The target is a bacterial response regulatory domain-containing protein.

Target sequence: MAPENLKRILMVEDEPDIRTVAELALEAIGGFELTACESGQKALEQIGECRPQLIVLDVMMPCMDGPETLKAIRRLPGYATTPAVFMTAKVQSDEVQNYLALGAAGVIPKPFDPLTLADQIREIWNEACAIG

Starting binder sequence: SRREEMIARLRALAEEVRRLRARNRRRPRLAELLAEAYEFLRVQAERLERKPASPEEEEHRIRVMEEVEAEMEQVLEHIARQ

A model of the two together, with the target as the first chain:
Amino acid sequence: MAPENLKRILMVEDEPDIRTVAELALEAIGGFELTACESGQKALEQIGECRPQLIVLDVMMPCMDGPETLKAIRRLPGYATTPAVFMTAKVQSDEVQNYLALGAAGVIPKPFDPLTLADQIREIWNEACAIG
Amino acid sequence: SRREEMIARLRALAEEVRRLRARNRRRPRLAELLAEAYEFLRVQAERLERKPASPEEEEHRIRVMEEVEAEMEQVLEHIARQ
């Protein structure tokens, strides 16, 4: 079977400014169907409705951070292997390795380039699909 | 002041978003996203106008809004050329 094209993305980001820019970058420019949630808890509530193929997680969030959110999502039926991408201001090599060791398919630095964000995510998706 | 300047810049950017939305009415999902961006910018200008903030909180918010402004302008210019 041919690999499925990436269309549905769930993003978890507590800052409304970042969510607003990301919606334009990923939907208006990238052509994705984006569900943007303000918290990990909201993401868990909405994931069944949006059925994402890839998850984008801000690392630093109050109450439930990105790694905790990924772990919780991975316990849900059907999402144990869903590709996940962390977004973080801290992109030193040891920190990136920690996120990859948590099972992330990739890491994107903040601030992101709104014109290339969609291409970066597509590349990570394609690599994740090729490997597995 | 920096606060008053930032409020004026956010309102000008919101107006730019509104005009772009009007030019893209044939693309309903884009128009919806632009309406959301307009409301976000309007709310941020109101927050800077209404609440006294500590000097540190005010400075932080202005810096964040400067970054949002720069990113938004890039995205809006790209959309306008589509």
């Amino acid at each position: 079977m041919a690999p499925e094209n990436l269309k549905r993305i769930l993003m978890v980001e507590d800052e409304p400014d970042i969510r607003t820019v990301a919606e334009l970058a990923l939907e208006a420019i990238g052509g994705f169907e984006l569900t943007a949630c303000e918290s990990g808890q909201k993401a868990l509530e909405q994931i069944g409705e949006c059925r994402p193929q890839l998850i984008v997680l801000d690392v630093m969030m109050p109450c439930m951070d990105g790694p905790e959110t990924l772990k919780a999502i991975r316990r849900l039926p059907g999402y144990a292997t869903t590709p996940a991408v962390f977004m973080t201001a801290k992109v030193q090599s040891d920190e990136v390795q920690n996120y990859l060791a948590l099972g992330a398919a990739g890491v994107i630095p903040k601030p992101f380039d709104p014109l290339t964000l969609a291409d970066q995510i597509r590349e990570i998706w394609n690599e994740a699909c090729a490997i597995g | 002041s920096r606060r008053e300047e930032m409020i004026a810049r956010l309102r000008a950017l919101a107006e730019e978003v509104r005009r772009l939305r009007a030019r893209n009415r044939r693309r309903p999902r884009l128009a919806e996203l632009l309406a959301e961006a307009y409301e976000f910018l309007r709310v941020q200008a109101e927050r800077l106008e209404r609440k006294p903030a500590s000097p540190e909180e005010e400075e932080h918010r202005i810096r964040v809004m400067e970054e949002v402004e720069a990113e938004m302008e890039q995205v809006l210019e790209h959309i306008a050329r589509q």

All structures and binding changes here come from a computer model's assessment of each variant's interface, not from measurement.

The first mutant carries F40L, in the binder's second helix, where F40 rests against target P16, D17 and T20. Predicted binding is improved. Leucine keeps those neighbors, while binder L33 reaches target L24 and binder M65 reaches target D17. The smaller side chain may let the helices settle closer to the target. This mutant becomes the parent, the design on which further substitutions are made.

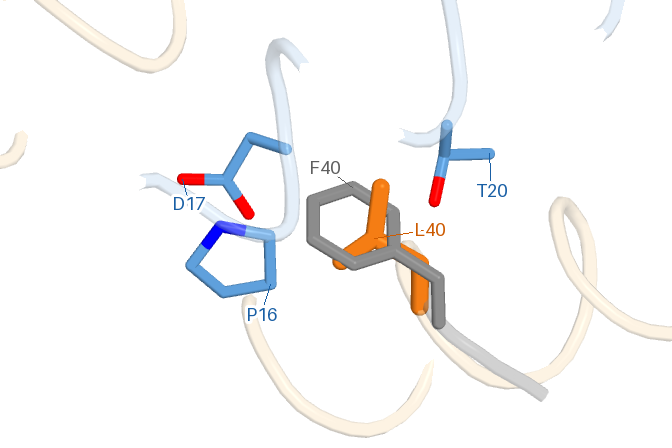
F40L beside target P16, D17 and T20, with the old side chain gray, the new one orange and target residues blue. Each close-up shows one of several predicted models, with close polar atoms joined by dashes; the text counts only contacts that most of the models share.

A37G/V75G changes A37, which grazes target T20 and L24, and V75, which sits in the third helix against target L24, I29 and P114. The predicted effect is negative. G37 has no lasting contact, G75 only skims target D113, P114 and L115, and the binder shifts, breaking the salt bridge from its R29 to target E27. Lost hydrophobic contact and more flexible helices are both plausible causes.

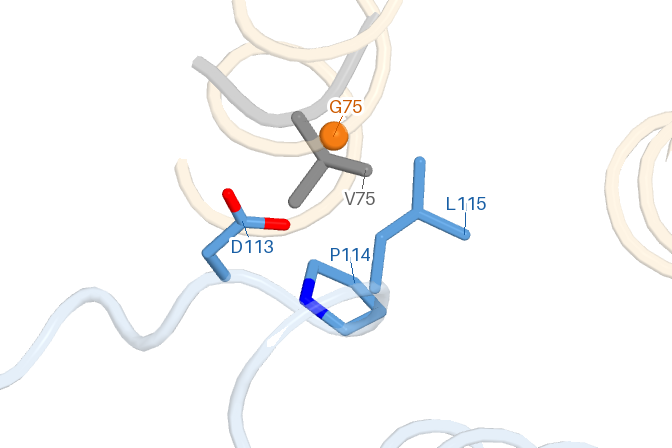
V75G near target D113, P114 and L115, with the old binder laid onto the new pose.

A37Y/Q82A replaces the same alanine near target T20 and L24, along with the terminal Q82, which lightly touches target A28. The pair is predicted to weaken binding greatly. The model cannot place this binder reliably, so its contacts are unknown. Tyrosine may be too large for the space at 37, although Q82A could contribute.

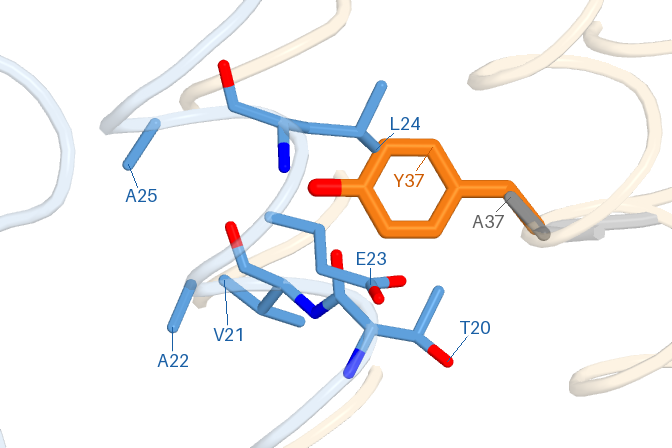
A37Y laid onto the earlier design's pose, beside target T20 through A25.

E67I/E71Q replaces two glutamates in the third helix: E67 brushes target P111, and E71 lies against target V21 and P114. Predicted binding is improved, and this becomes the parent. I67 makes fuller contact with P111, while Q71 keeps the old contacts and adds a hydrogen bond to the backbone of target F112. Unlike a carboxylate, an amide can donate such a bond, and removing charge probably suits this nonpolar patch. Either substitution, or both, may be responsible.

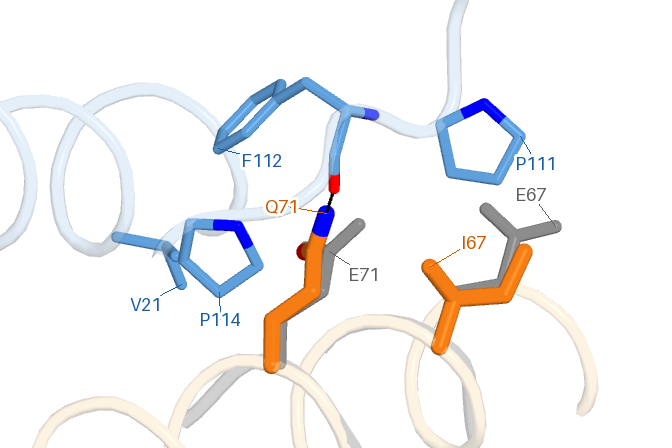
E71Q and E67I with target V21, P111, F112 and P114.

In Q44N/Q71F, the original Q44 touches and hydrogen-bonds to target D17, and Q71 contacts target V21, P114 and the F112 backbone. The predicted effect is strongly negative. N44 retains its hydrogen bond. F71 spreads over target V21, P111, F112 and P114 but cannot bond to the backbone, and binder I67 and L40 lose target P111 and P16, respectively. The ring may be crowding out its neighbors.

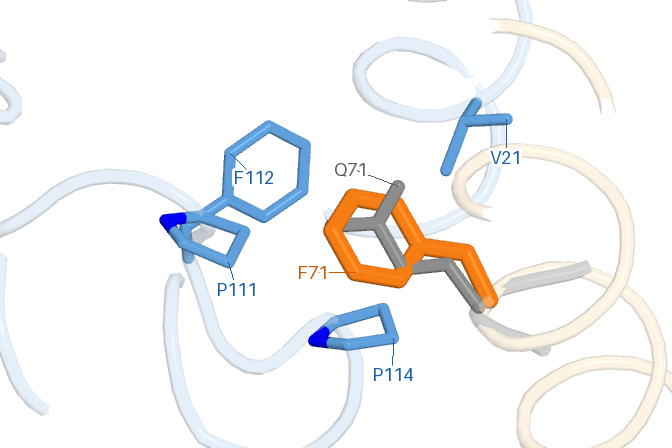
Q71F with target V21, P111, F112 and P114.

I67K/I79V alters the isoleucines that meet target P111 and A28, respectively. Predicted binding is reduced. K67 finds no regular partner, and the shorter V79 hardly reaches A28. Each substitution gives up a nonpolar contact, which probably accounts for the decline.

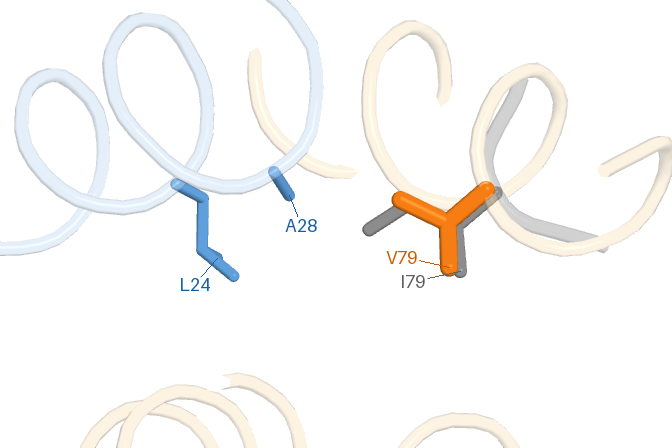
I79V near target L24 and A28.

M65P/M72V replaces two methionines of the third helix, M65 against target D17 and M72 against target L24. This mutant is predicted to weaken binding. P65 falls out of contact and V72 just grazes target V21, while binder L33, L40 and I79 each lose a contact. Proline may distort the helix, and valine may be too short to stand in for methionine.

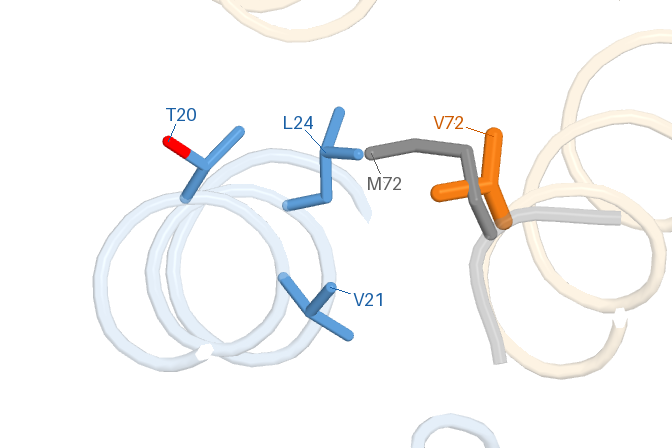
M72V near target T20, V21 and L24.

L30N/V75T changes L30, at the fringe of target L24 and A28, and V75, which contacts target L24, I29 and P114. The predicted effect is negative. N30 settles against A28 and binder Q82 bonds to that residue's backbone, but of valine's partners T75 keeps only L24. Threonine has much the same shape as valine, so its hydroxyl may be a poor match for this hydrophobic site.

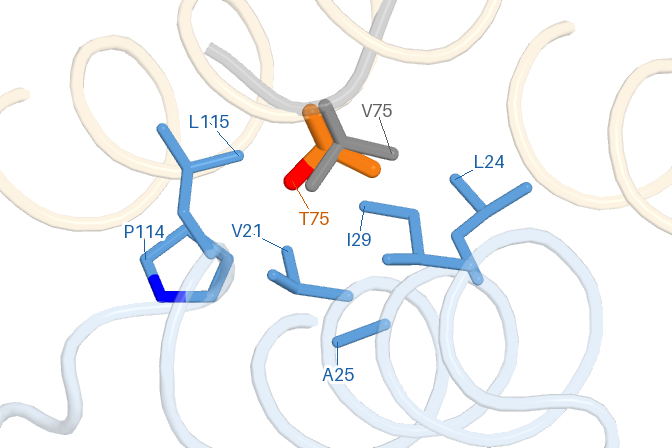
V75T among target V21, L24, A25, I29, P114 and L115.

R61L/V75F pairs a substitution at R61, which has no consistent target contact, with another at the valine between target L24, I29 and P114. Predicted binding is sharply reduced. L61 stays clear of the target, F75 retains only I29, and binder I67, Q74 and I79 lose target P111, L115 and A28, respectively. The ring probably pries the third helix away. With the glycine and threonine mutants, this suggests a site that selects for both size and nonpolar character.

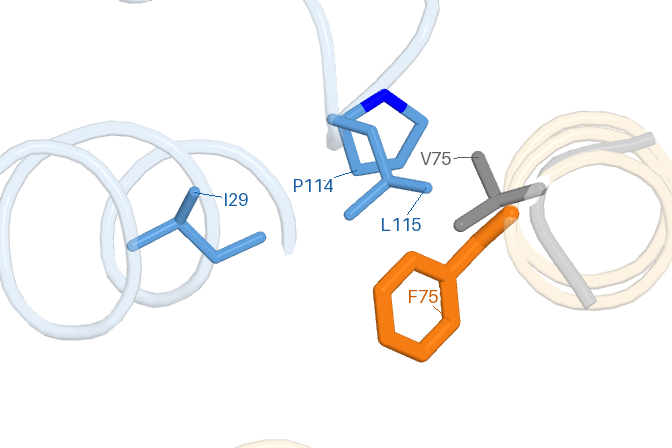
V75F near target I29, P114 and L115, with the old binder laid onto the new pose.

L34Q/E36D changes the second helix, where L34 makes slight contact with target L24 and E36 lies near the like-charged target E23. The predicted effect is strongly negative. Q34 loses touch with the target, D36 remains near E23, and binder L33 loses its contact with E23. These small changes do not explain so large a drop, though aspartate's lower helix propensity could play a part.

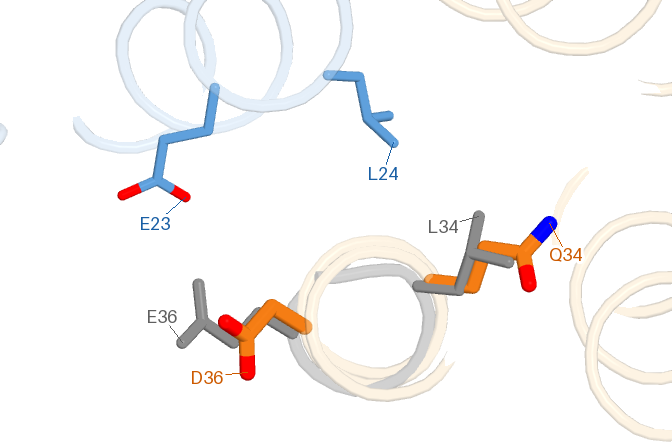
E36D and L34Q near target E23 and L24.

A37K/Q74V replaces the alanine bordering target T20 and L24 and the glutamine lying across target P114 and L115. The combination is predicted to weaken binding substantially. Yet K37 touches T20 and forms both a salt bridge and a backbone hydrogen bond with target D17, and V74 keeps the glutamine's partners. The contacts offer no explanation. Lysine may be costly to bury here, or valine may be unfavorable in the helix.

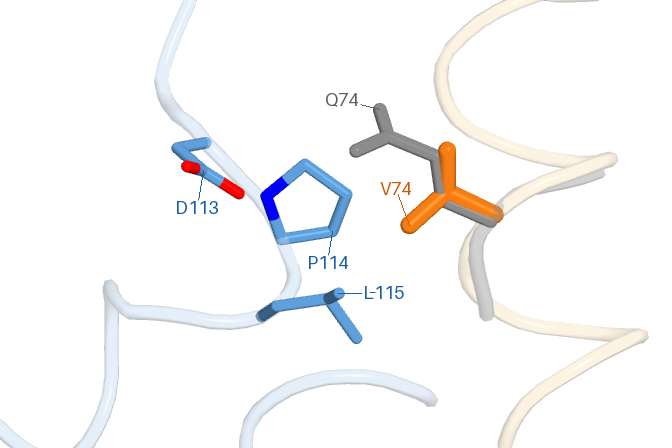
Q74V beside target D113, P114 and L115.

L30F/L40Y puts aromatic residues in place of L30, loosely touching target L24 and A28, and L40, against target P16, D17 and T20. Predicted binding is reduced. F30 meets A28 and Y40 adds a hydrogen bond to D17, but binder M65 loses D17 and binder I67 loses target P111. Given the earlier gain from F40L, a ring at 40 may seat the binder less well, although F30 could share the blame.

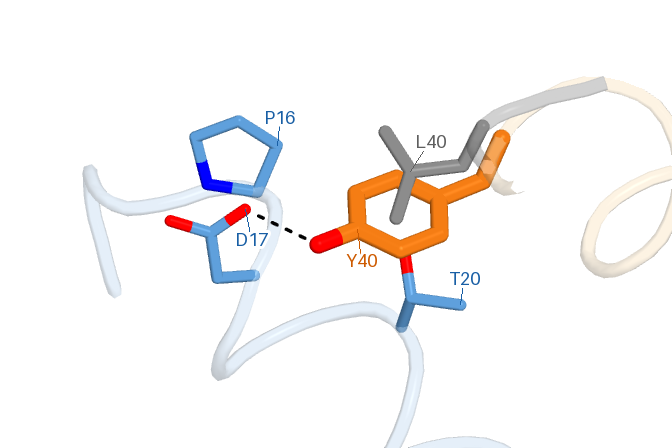
L40Y with target P16, D17 and T20.

Q74M is a single substitution at the glutamine contacting target P114 and L115. Predicted binding is essentially unchanged, and the parent is kept. Methionine covers the same residues, while binder L40 loses target P16. The contact at 74 seems to need no amide.

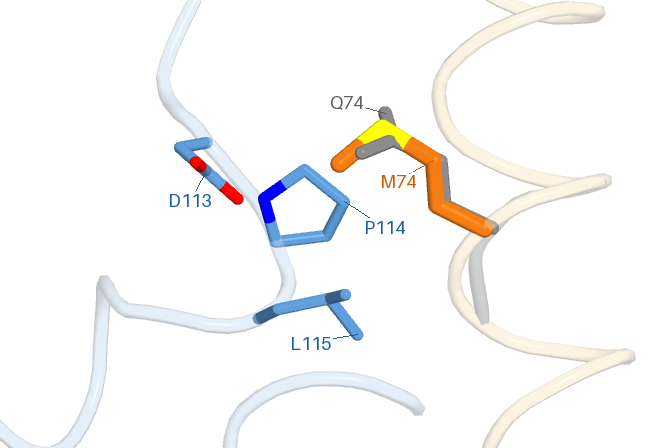
Q74M beside target D113, P114 and L115.

R27Q/Q71Y changes R27, a binder loop residue with no stable target contact, and Q71, which meets target V21 and P114 and bonds to the F112 backbone. The predicted effect is strongly negative. Q27 remains out of contact. Y71 touches target V21, P111, F112 and P114 and even keeps a backbone hydrogen bond to F112, but binder L40, I67 and I79 lose target P16, P111 and A28, respectively. Both mutants with a ring at 71 displace I67, pointing to bulk as the likely problem.

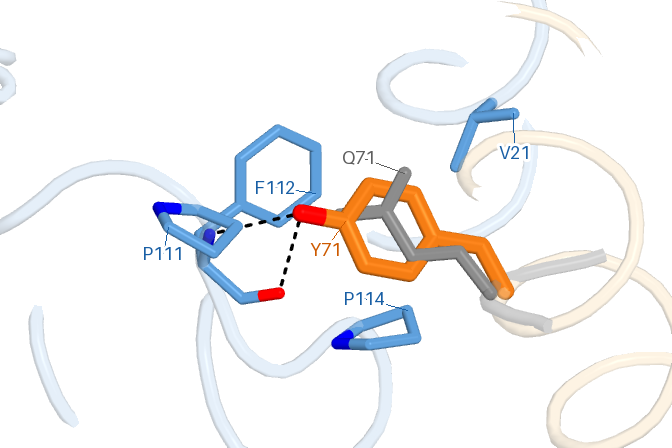
Q71Y with target V21, P111, F112 and P114.

R61N/V68R replaces the non-contacting R61 and V68, which rests on target D17. The predicted effect is neutral, so the parent stays. N61 makes no lasting contact, while R68 forms salt bridges with target E15 and D17 and touches target I18. Binder Q82 bonds to the target A28 backbone, but binder M65 loses D17. The new charge pairs may only repay the cost of shedding water and immobilizing a long side chain.

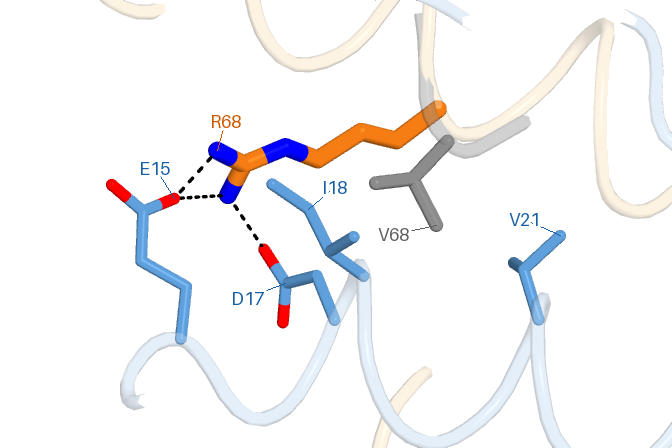
V68R with target E15, D17, I18 and V21.

M72L/Q74M changes the residues against target L24 and target P114 and L115, respectively. Predicted binding stays about the same, and neither substitution is kept. L72 contacts target V21 instead of L24, and M74 behaves as it does alone. Leucine apparently trades one hydrophobic contact for a comparable one.

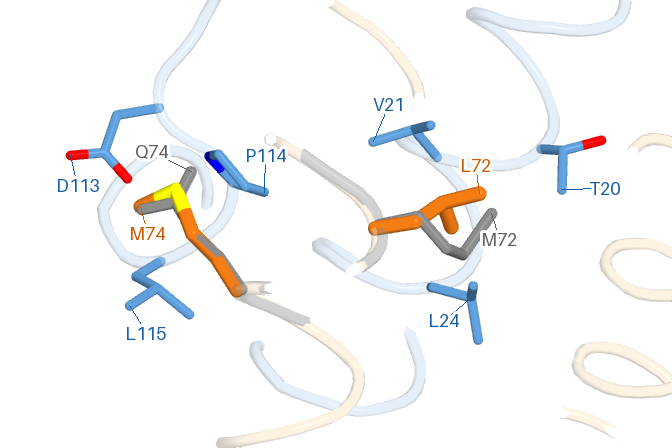
Q74M and M72L with target T20, V21, L24, D113, P114 and L115.

L34F enlarges a residue that only brushes target L24. Predicted binding is about level with the parent, which is retained. F34 makes firmer contact with L24, so there seems to be room for a ring here but little to gain from it.

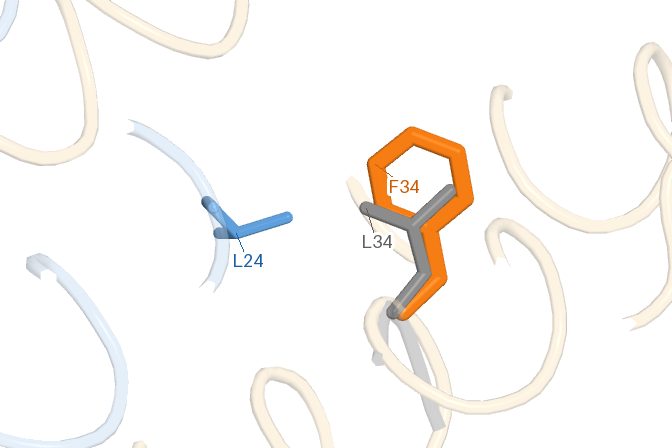
L34F beside target L24.

V64R/V68F replaces two valines a helical turn apart, V64 skimming target D17 and V68 resting on it. The pair is predicted to strengthen binding and becomes the parent. R64 forms salt bridges with target E15 and D17, F68 spans D17 and target V21, and binder Q82 bonds to the target A28 backbone. Supplying the charge from 64 plausibly frees 68 to cover nonpolar surface, though neither substitution is tested alone.

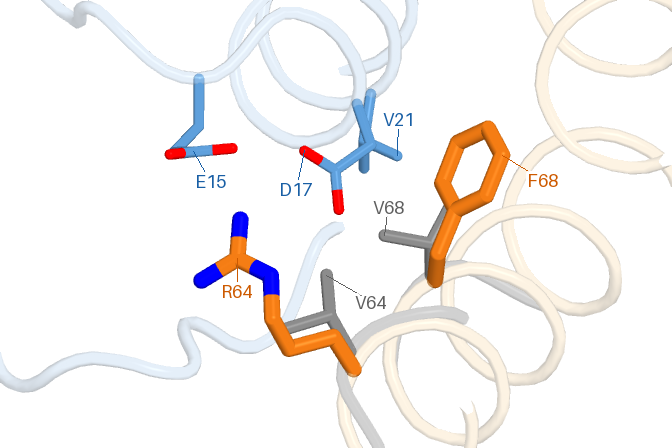
V68F and V64R with target E15, D17 and V21.

R29H/F68K changes R29, salt-bridged to target E27, and F68, against target D17 and V21. Predicted binding is greatly reduced. H29 touches and hydrogen-bonds to E27 without the salt bridge. K68 pairs with target E15 and D17 but gives up V21, while binder R64 and L40 lose D17. Lysine may compete with R64 for the same acidic patch, and the lost charge pair at 29 may add to the cost.

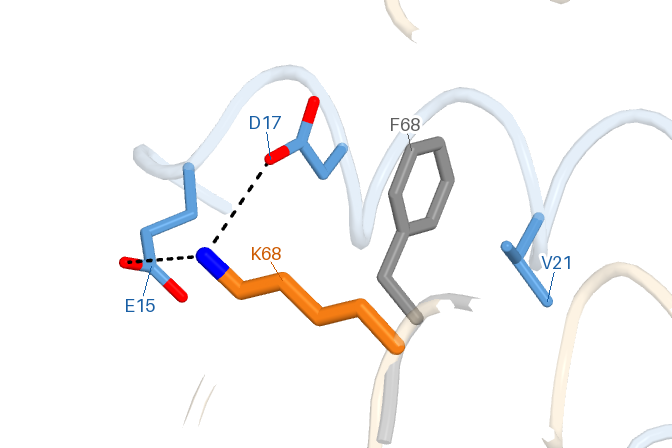
F68K with target E15, D17 and V21.

The best design overall carries F40L/V64R/E67I/V68F/E71Q. Its predicted binding is much improved over the start, and the model is confident in its interface.

Final binder sequence: SRREEMIARLRALAEEVRRLRARNRRRPRLAELLAEAYELLRVQAERLERKPASPEEEEHRIRRMEIFEAQMEQVLEHIARQ

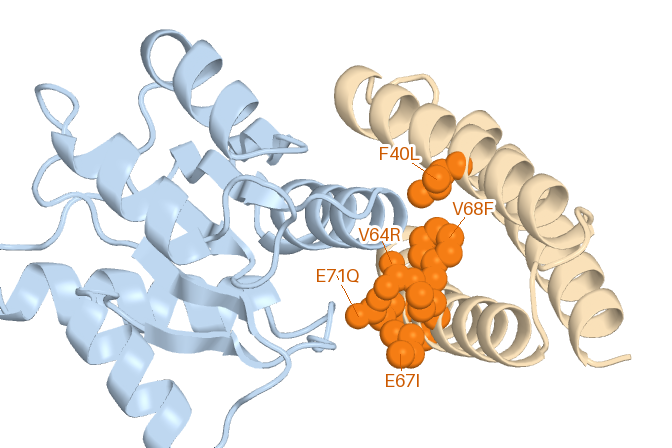
The whole final complex, with the target pale blue, the binder pale orange and side chains that differ from the start as orange spheres.

The predictions favor a binder whose second and third helices cover the target's nonpolar surface with closely fitting side chains. Valine suits binder position 75, between target L24, I29 and P114, flanked by methionine or leucine at 72, H78 against target I29 and L115, and isoleucine at 79 against target A28. Along the target's P111 to L115 loop, they favor isoleucine at 67, glutamine at 71 for its backbone hydrogen bond, and glutamine or methionine at 74. Phenylalanine at 68 reaches target V21, while leucines at 33 and 40 cover target L24 and the P16, D17 and T20 patch, respectively.

At the acidic edges, the favored arrangement has binder R64 facing target E15 and D17 and binder R29 facing target E27. Additional salt bridges do not reliably improve predicted binding. The modelled results argue against rings at 40, 71 and 75, glycine or threonine at 75, lysine at 67 or at 68 beside R64, proline within the third helix, and replacing the small A37. Most of these preferences come from double mutants, so the contribution of each position remains an inference.